# Shaping a nanobody against an anti-sigma factor antagonist

The target, an anti-sigma factor antagonist from Leptospiraceae: MDVQVKDDIRIIKFSGAILKVDSDEIEKELSKLTQSSVKKIILDLTKVHNICSTALGIFVATKRKLKPMNGDIKVIVVDEDLIQLFEITMLDKVFEIFPDLSAAMEGFQLDEEDSN

The starting binder, a nanobody: QVQLVESGGGLVQPGGSLRLSCAASGSTADFSVMGWYRQAPGKQRELVAHINIYGTTNYADSVKGRFTISRDNAKNTVYLQMNSLKPEDTAVYYCNERPIYLDVERGRITGFLESWGQGTQVTVSS

The predicted pose of the binder on its target:
Amino acid sequence: MDVQVKDDIRIIKFSGAILKVDSDEIEKELSKLTQSSVKKIILDLTKVHNICSTALGIFVATKRKLKPMNGDIKVIVVDEDLIQLFEITMLDKVFEIFPDLSAAMEGFQLDEEDSN
Amino acid sequence: QVQLVESGGGLVQPGGSLRLSCAASGSTADFSVMGWYRQAPGKQRELVAHINIYGTTNYADSVKGRFTISRDNAKNTVYLQMNSLKPEDTAVYYCNERPIYLDVERGRITGFLESWGQGTQVTVSS
């Protein structure tokens, strides 16, 4: 799990399989970000091929924490199987899915124009 | 093998309320989407509402604001609170579960066999 900073956005890159054993560390790191007034998070899942339900639940909970702060969590997914996972689990109704980092960052710019 | 047991249907006057419940047994899926569909005579089965294990919901436009879906993950049970009932809500209501499995070694989604309940009749009539 790698964290990159760009302006007021935190980009968190995952790779491989995100398993239940990884979930405590993920929850701890995301909690640090939301407690430090970070409002804009991008999850880069472009190198992820599997993800457990516990980790997905942490992402949902993080979005719920960010919403009253006028923040959000956006997701980059390109793998066809993972896109299908988001659709059949209804997570495409929770997260806006983007094809790359540039698109996800533009999504935050558009959100700021609409929220004010 | 998943088995769905529905209850709560019946006859009610317009403006009344009913609460449907559906208990699922035998599911071992990591994820599931549970929901309610309905079918009136001569019509196609249509989605009423569904809910994932995280509490994310989706409703048909015709029931938004009147119906509320919820689930108890510990009991693997889904509920549909139906308020402000109208004659057009008259139908057989079916519980549905879609289990979702991941093949961890291949990162693939497998095992999509949906299960359906037997249906429970809801009749809204004066």

The target's site combines hydrophobic helix residues, including L56, V60, L85, I88 and L91, with polar S53 and T89, charged R64, D81 and K93, and loop residues such as N50 and M90. Numbering runs sequentially along each chain and follows no antibody scheme. All structures and outcomes here are computed predictions, plausible but untested by experiment.

## 1. F112->N

If we swap in F112->N, does the binder hold on any differently? Not really; predicted binding is about the same, so the starting design remains the running best. This CDR3 position stops touching target I88 and binder F31 loses some packing, perhaps offset by a new salt bridge from binder R108 to target D81.

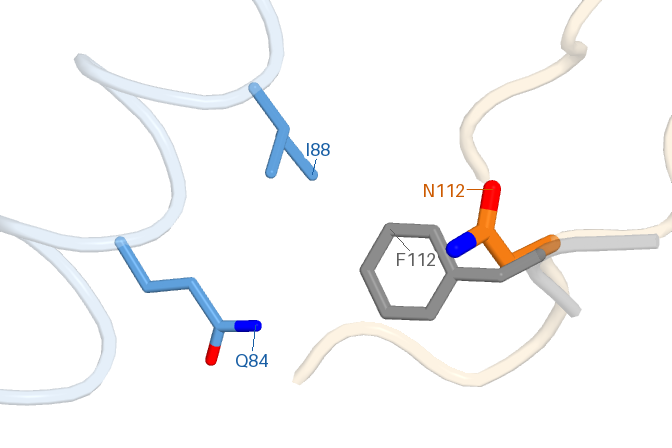
F112->N beside target Q84 and I88, with the old side chain gray, the new one orange and target residues blue. Dashes in these pictures mark polar contacts in a single prediction; the discussion ignores those that don't recur across predictions.

## 2. L102->N + V104->Y

Is L102->N + V104->Y favourable or unfavourable for binding? Favourable, as modelled, and it becomes the running best. In CDR3, N102 trades leucine's packing against target N50 and L85 for a hydrogen bond to the target's I51 backbone. Y104 lies against target N50, I51 and C52, where valine only grazed N50. Either substitution could supply the gain.

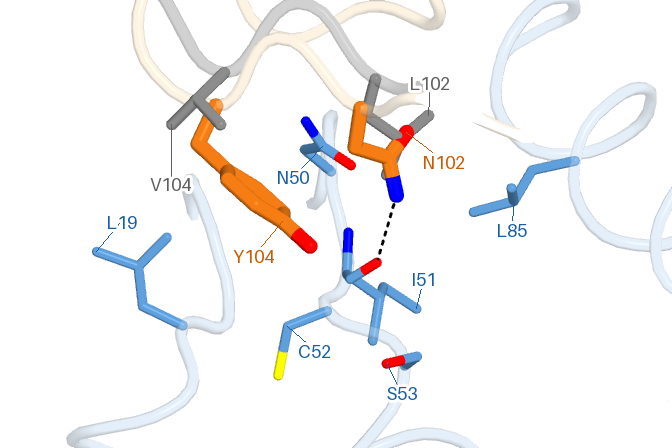
L102->N + V104->Y with target N50, I51, C52 and L85.

## 3. N52->M

Does N52->M disrupt association with the target? Yes, severely, in the prediction. Binder N52, in CDR2, hydrogen-bonds to the backbone of target T89 and rests against M90. The mutant cannot be placed reliably, possibly because methionine's side chain cannot donate that bond.

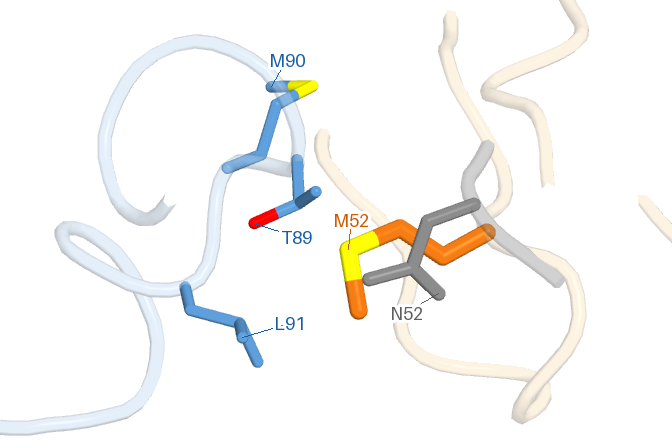
N52->M with target T89, M90 and L91.

## 4. N58->P

N58->P: keep or toss? Toss; predicted binding is far worse. Asparagine leans on target K93, whereas proline meets M90 instead. Proline's rigid ring and missing backbone NH may distort this stretch of CDR2.

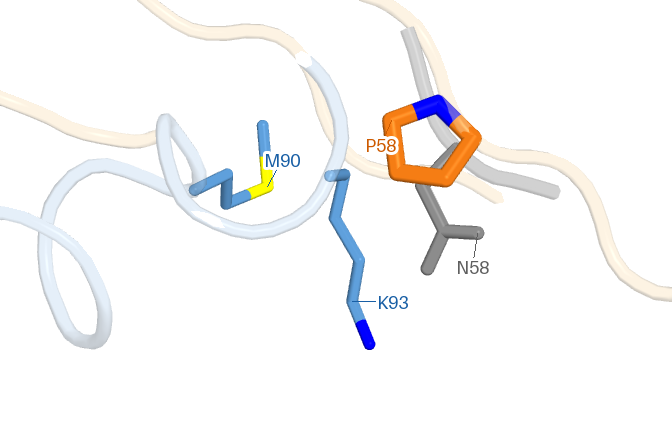
N58->P with target M90 and K93.

## 5. I53->L + I100->M

Does swapping in I53->L + I100->M change the binder's hold? Yes, it is predicted to loosen. Binder position 53 still skims target S53, and position 100 still sits against target I88 and T89, so the contacts do not explain the decline.

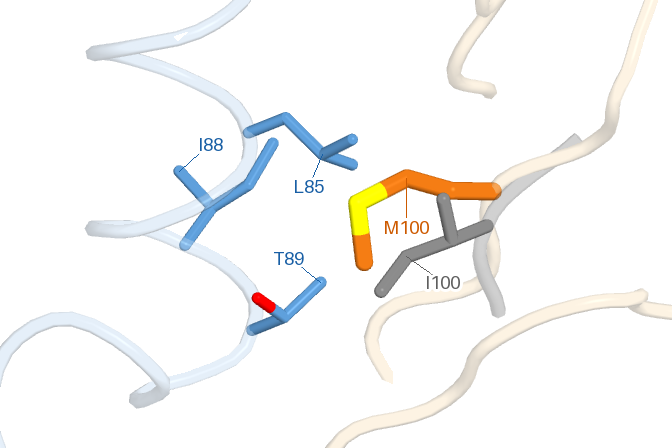
I100->M with target L85, I88 and T89.

## 6. I53->L + P99->L

Would you call I53->L + P99->L favourable or unfavourable? Neither; the prediction looks neutral, and the running best stands. Binder position 53 stays marginal to target S53 and position 99 has no lasting contact, although the backbone of binder D30 gains a hydrogen bond to S53.

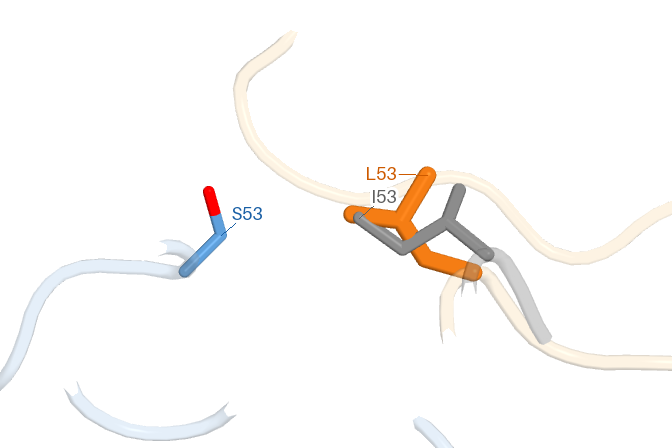
I53->L with target S53.

## 7. P99->L

Does P99->L alone disrupt association? No, modelled association improves, giving a new running best. Neither side chain engages the target steadily, so the effect may come through CDR3's shape. Binder D30 gains hydrogen bonds to target S53, while binder R98 loses its bond to the target's I88 backbone. Comparison with the previous mutant suggests that I53->L cancels the benefit.

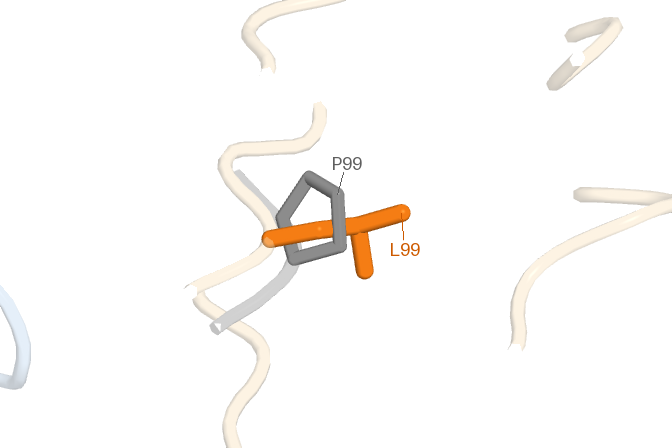
P99->L, with no target residue near enough to draw.

## 8. Y54->Q

Y54->Q: keep or toss, binding-wise? Toss; computed binding worsens greatly. This CDR2 tyrosine spreads over target S53, L56, G57, V60 and L91. Glutamine preserves the hydrogen bond to the S53 backbone but packs only against G57, and the backbone bond to target R64 disappears. The ring's broad hydrophobic face probably matters.

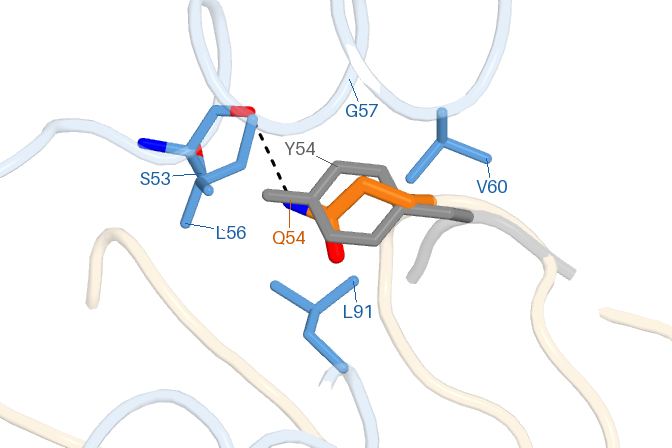
Y54->Q with target S53, L56, G57, V60 and L91.

## 9. I51->Y + I53->H

With I51->Y + I53->H, does the binder hold on differently? Yes, its predicted hold is much weaker. The isoleucines' light contacts with target M90 and S53 vanish, as do binder D30's bonds to S53 and binder N58's contact with target K93. The bulkier rings may shift CDR2, though neither can be blamed alone.

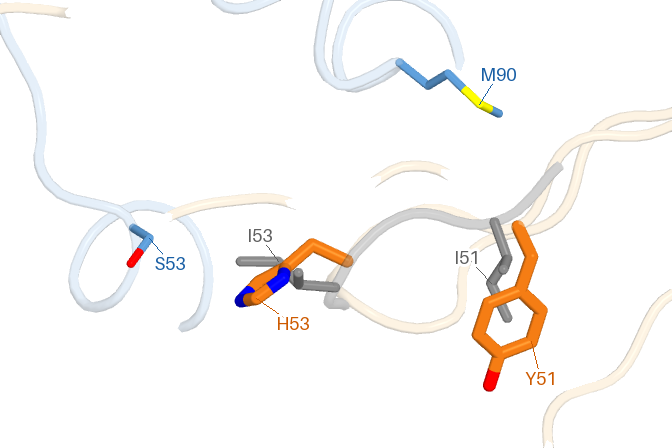
I51->Y + I53->H with target S53 and M90.

## 10. N52->L + R108->Q

Is N52->L + R108->Q favourable or unfavourable? Strongly unfavourable, as computed, and no dependable bound arrangement emerges. Binder R108 only brushes target N50 beforehand, so losing binder N52's bond to the target's T89 backbone is the likelier cause, in line with N52->M.

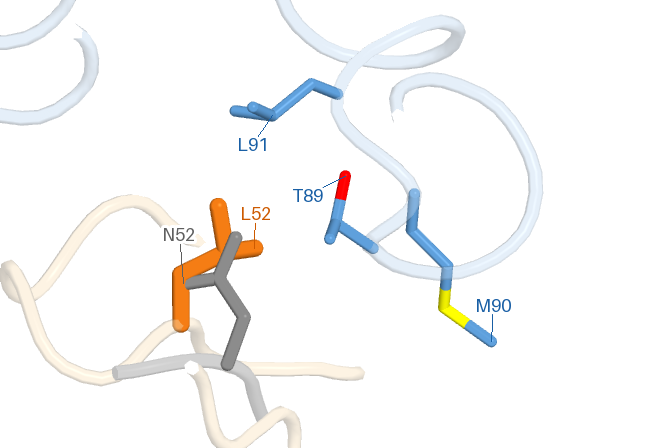
N52->L with target T89, M90 and L91.

## 11. F31->W

Does F31->W disrupt association? No, it is predicted to promote it, and this mutant becomes the running best. Tryptophan keeps this CDR1 position's contacts with target S53, L56, L85 and T89 and adds C52, suggesting that a larger ring fills the patch better. Binder R98 regains its bond to the target's I88 backbone, while binder D30 gives up hydrogen bonds to S53.

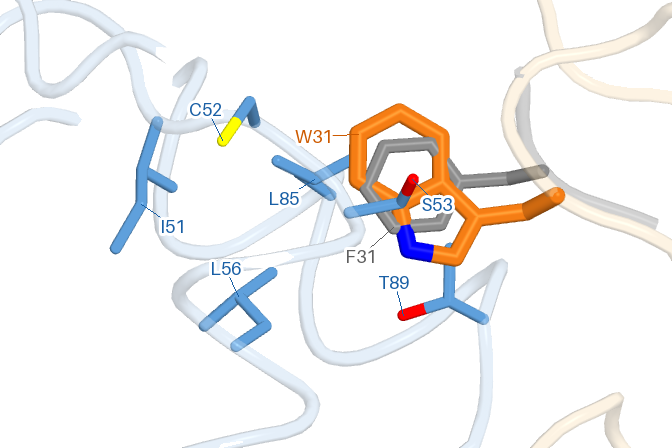
F31->W with target C52, S53, L56, L85 and T89.

## 12. Y54->E

Y54->E: keep or toss? Toss; expected binding falls sharply. Glutamate forms a salt bridge with target R64 and still touches V60, but loses L56, G57, L91 and the bond to the S53 backbone. Binder W31's contacts also rearrange. A charge pair apparently cannot replace the aromatic packing.

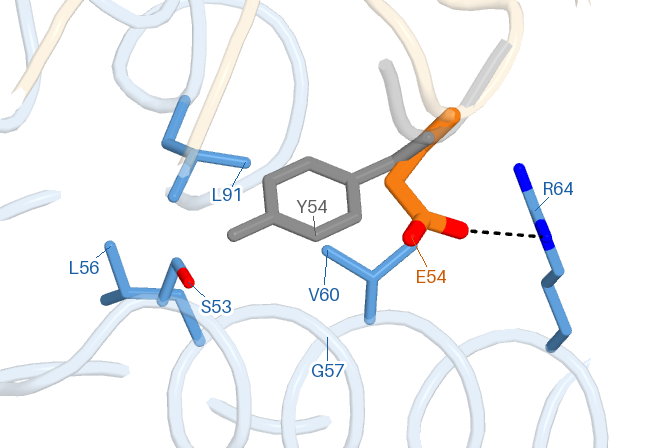
Y54->E with target L56, G57, V60, R64 and L91.

## 13. W31->S + I51->M

If we introduce W31->S + I51->M, does the hold change? Yes, the modelled hold is far weaker. Little serine loses all of tryptophan's packing, including target L56 and L85, and binder position 51 loses its faint touch on target M90. The missing ring probably dominates, though this pair cannot prove it.

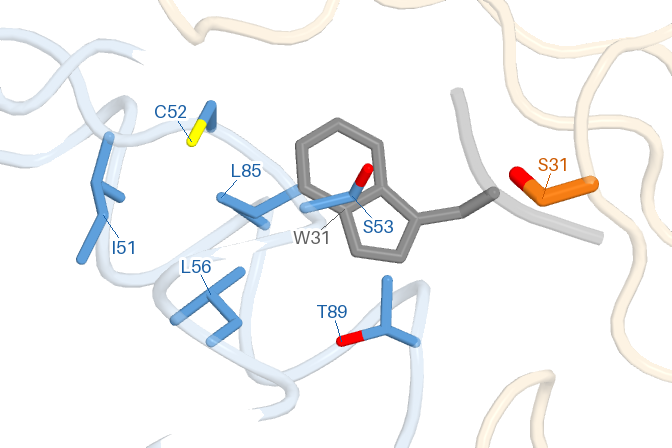
W31->S with target C52, S53, L56, L85 and T89.

## 14. I51->T

Is I51->T favourable or unfavourable? Neither; predicted binding is about level, so the binder keeps I51. Threonine, branched like isoleucine, makes the same glancing contact with target M90, which binder T56 now also meets.

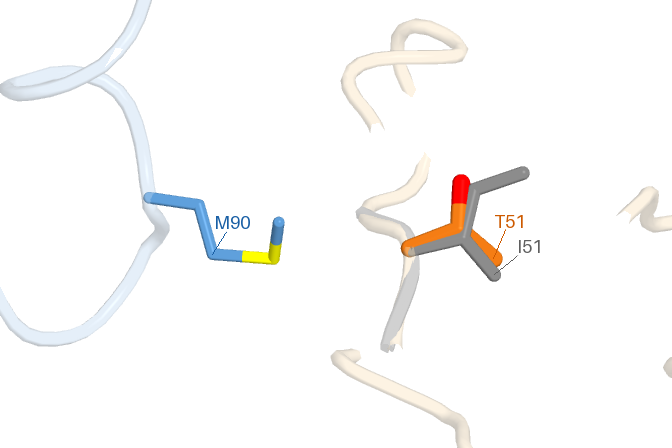
I51->T with target M90.

## 15. N52->S + G107->K

Does N52->S + G107->K disrupt association? Yes, computed association weakens. Serine still touches target M90 but lacks the bond to the T89 backbone, perhaps being too short. Lysine rests against target H49, which glycine scarcely reached, while binder W31, V33 and R98 lose contacts. Either substitution could contribute.

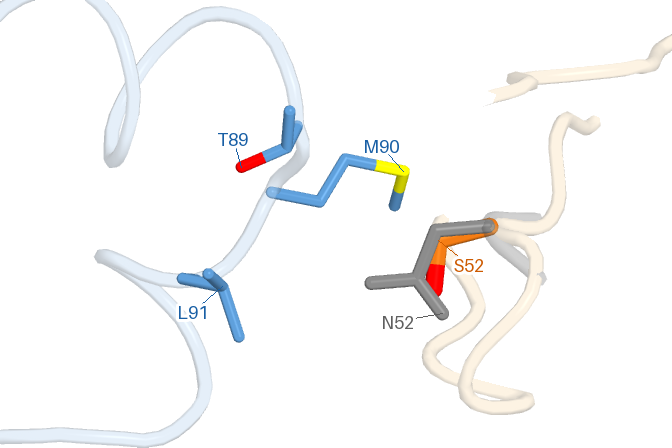
N52->S with target T89, M90 and L91.

## 16. I51->V + N52->I

I51->V + N52->I: keep or toss? Toss; predicted binding is far poorer, and the mutant's placement is uncertain. Since binder position 51 tolerates threonine, suspicion falls on isoleucine at 52, whose side chain cannot hydrogen-bond to target T89.

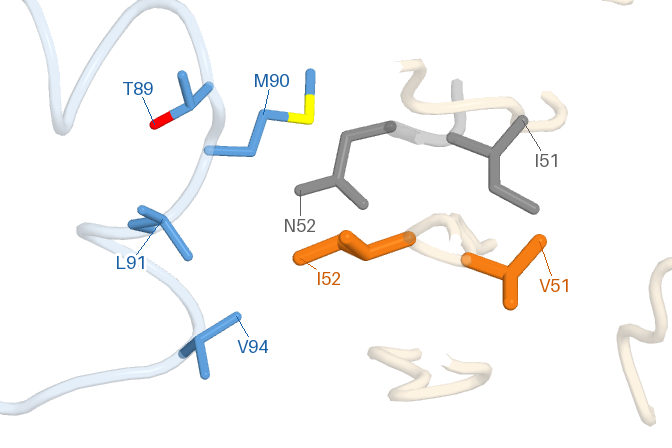
I51->V + N52->I with target T89, M90, L91 and V94.

## 17. I100->M + F112->N

Does swapping in I100->M + F112->N alter the hold? Yes, the binder is predicted to hold on better, making this the running best. Binder M100 extends isoleucine's contact with target I88 to Q84, L85 and T89, plausibly because its flexible chain follows the helix. Binder N112 meets I88, where phenylalanine had no stable contact. The backbone of binder R108 bonds to target N50, though binder D30, W31 and R98 lose contacts. Both substitutions appear in earlier mutants that bring no gain, so their pairing or the intervening changes may matter.

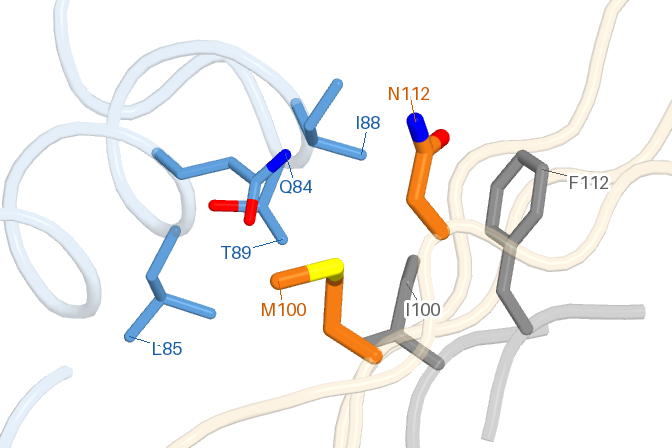
I100->M + F112->N with target Q84, L85, I88 and T89.

## The resulting design

The overall best carries F31->W + P99->L + I100->M + L102->N + V104->Y + F112->N and is predicted to bind far better than the start.

Its sequence: QVQLVESGGGLVQPGGSLRLSCAASGSTADWSVMGWYRQAPGKQRELVAHINIYGTTNYADSVKGRFTISRDNAKNTVYLQMNSLKPEDTAVYYCNERLMYNDYERGRITGNLESWGQGTQVTVSS

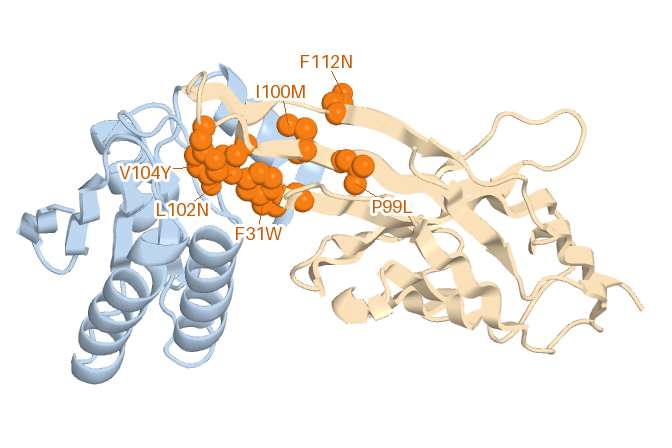
The final complex, with the target pale blue, the binder pale orange and side chains that differ from the start as orange spheres.

## What this target wants

The predictions favour large aromatics on the target's hydrophobic patches: binder W31 against L56, L85 and T89, and binder Y54 across L56, G57, V60 and L91. They also favour asparagine at binder position 52, hydrogen-bonded to the target's T89 backbone.

In CDR3, they favour leucine over proline at 99, along with substitutions that help as pairs. Flexible M100 and polar N112 sit by target I88, while hydrogen-bonding N102 and aromatic Y104 engage the loop around target N50.

In the binder, they argue against replacing N52, putting glutamine or glutamate at 54, or placing proline at 58. Less directly, paired substitutions warn against a small residue at 31, leucine at 53, and rings at 51 and 53 together.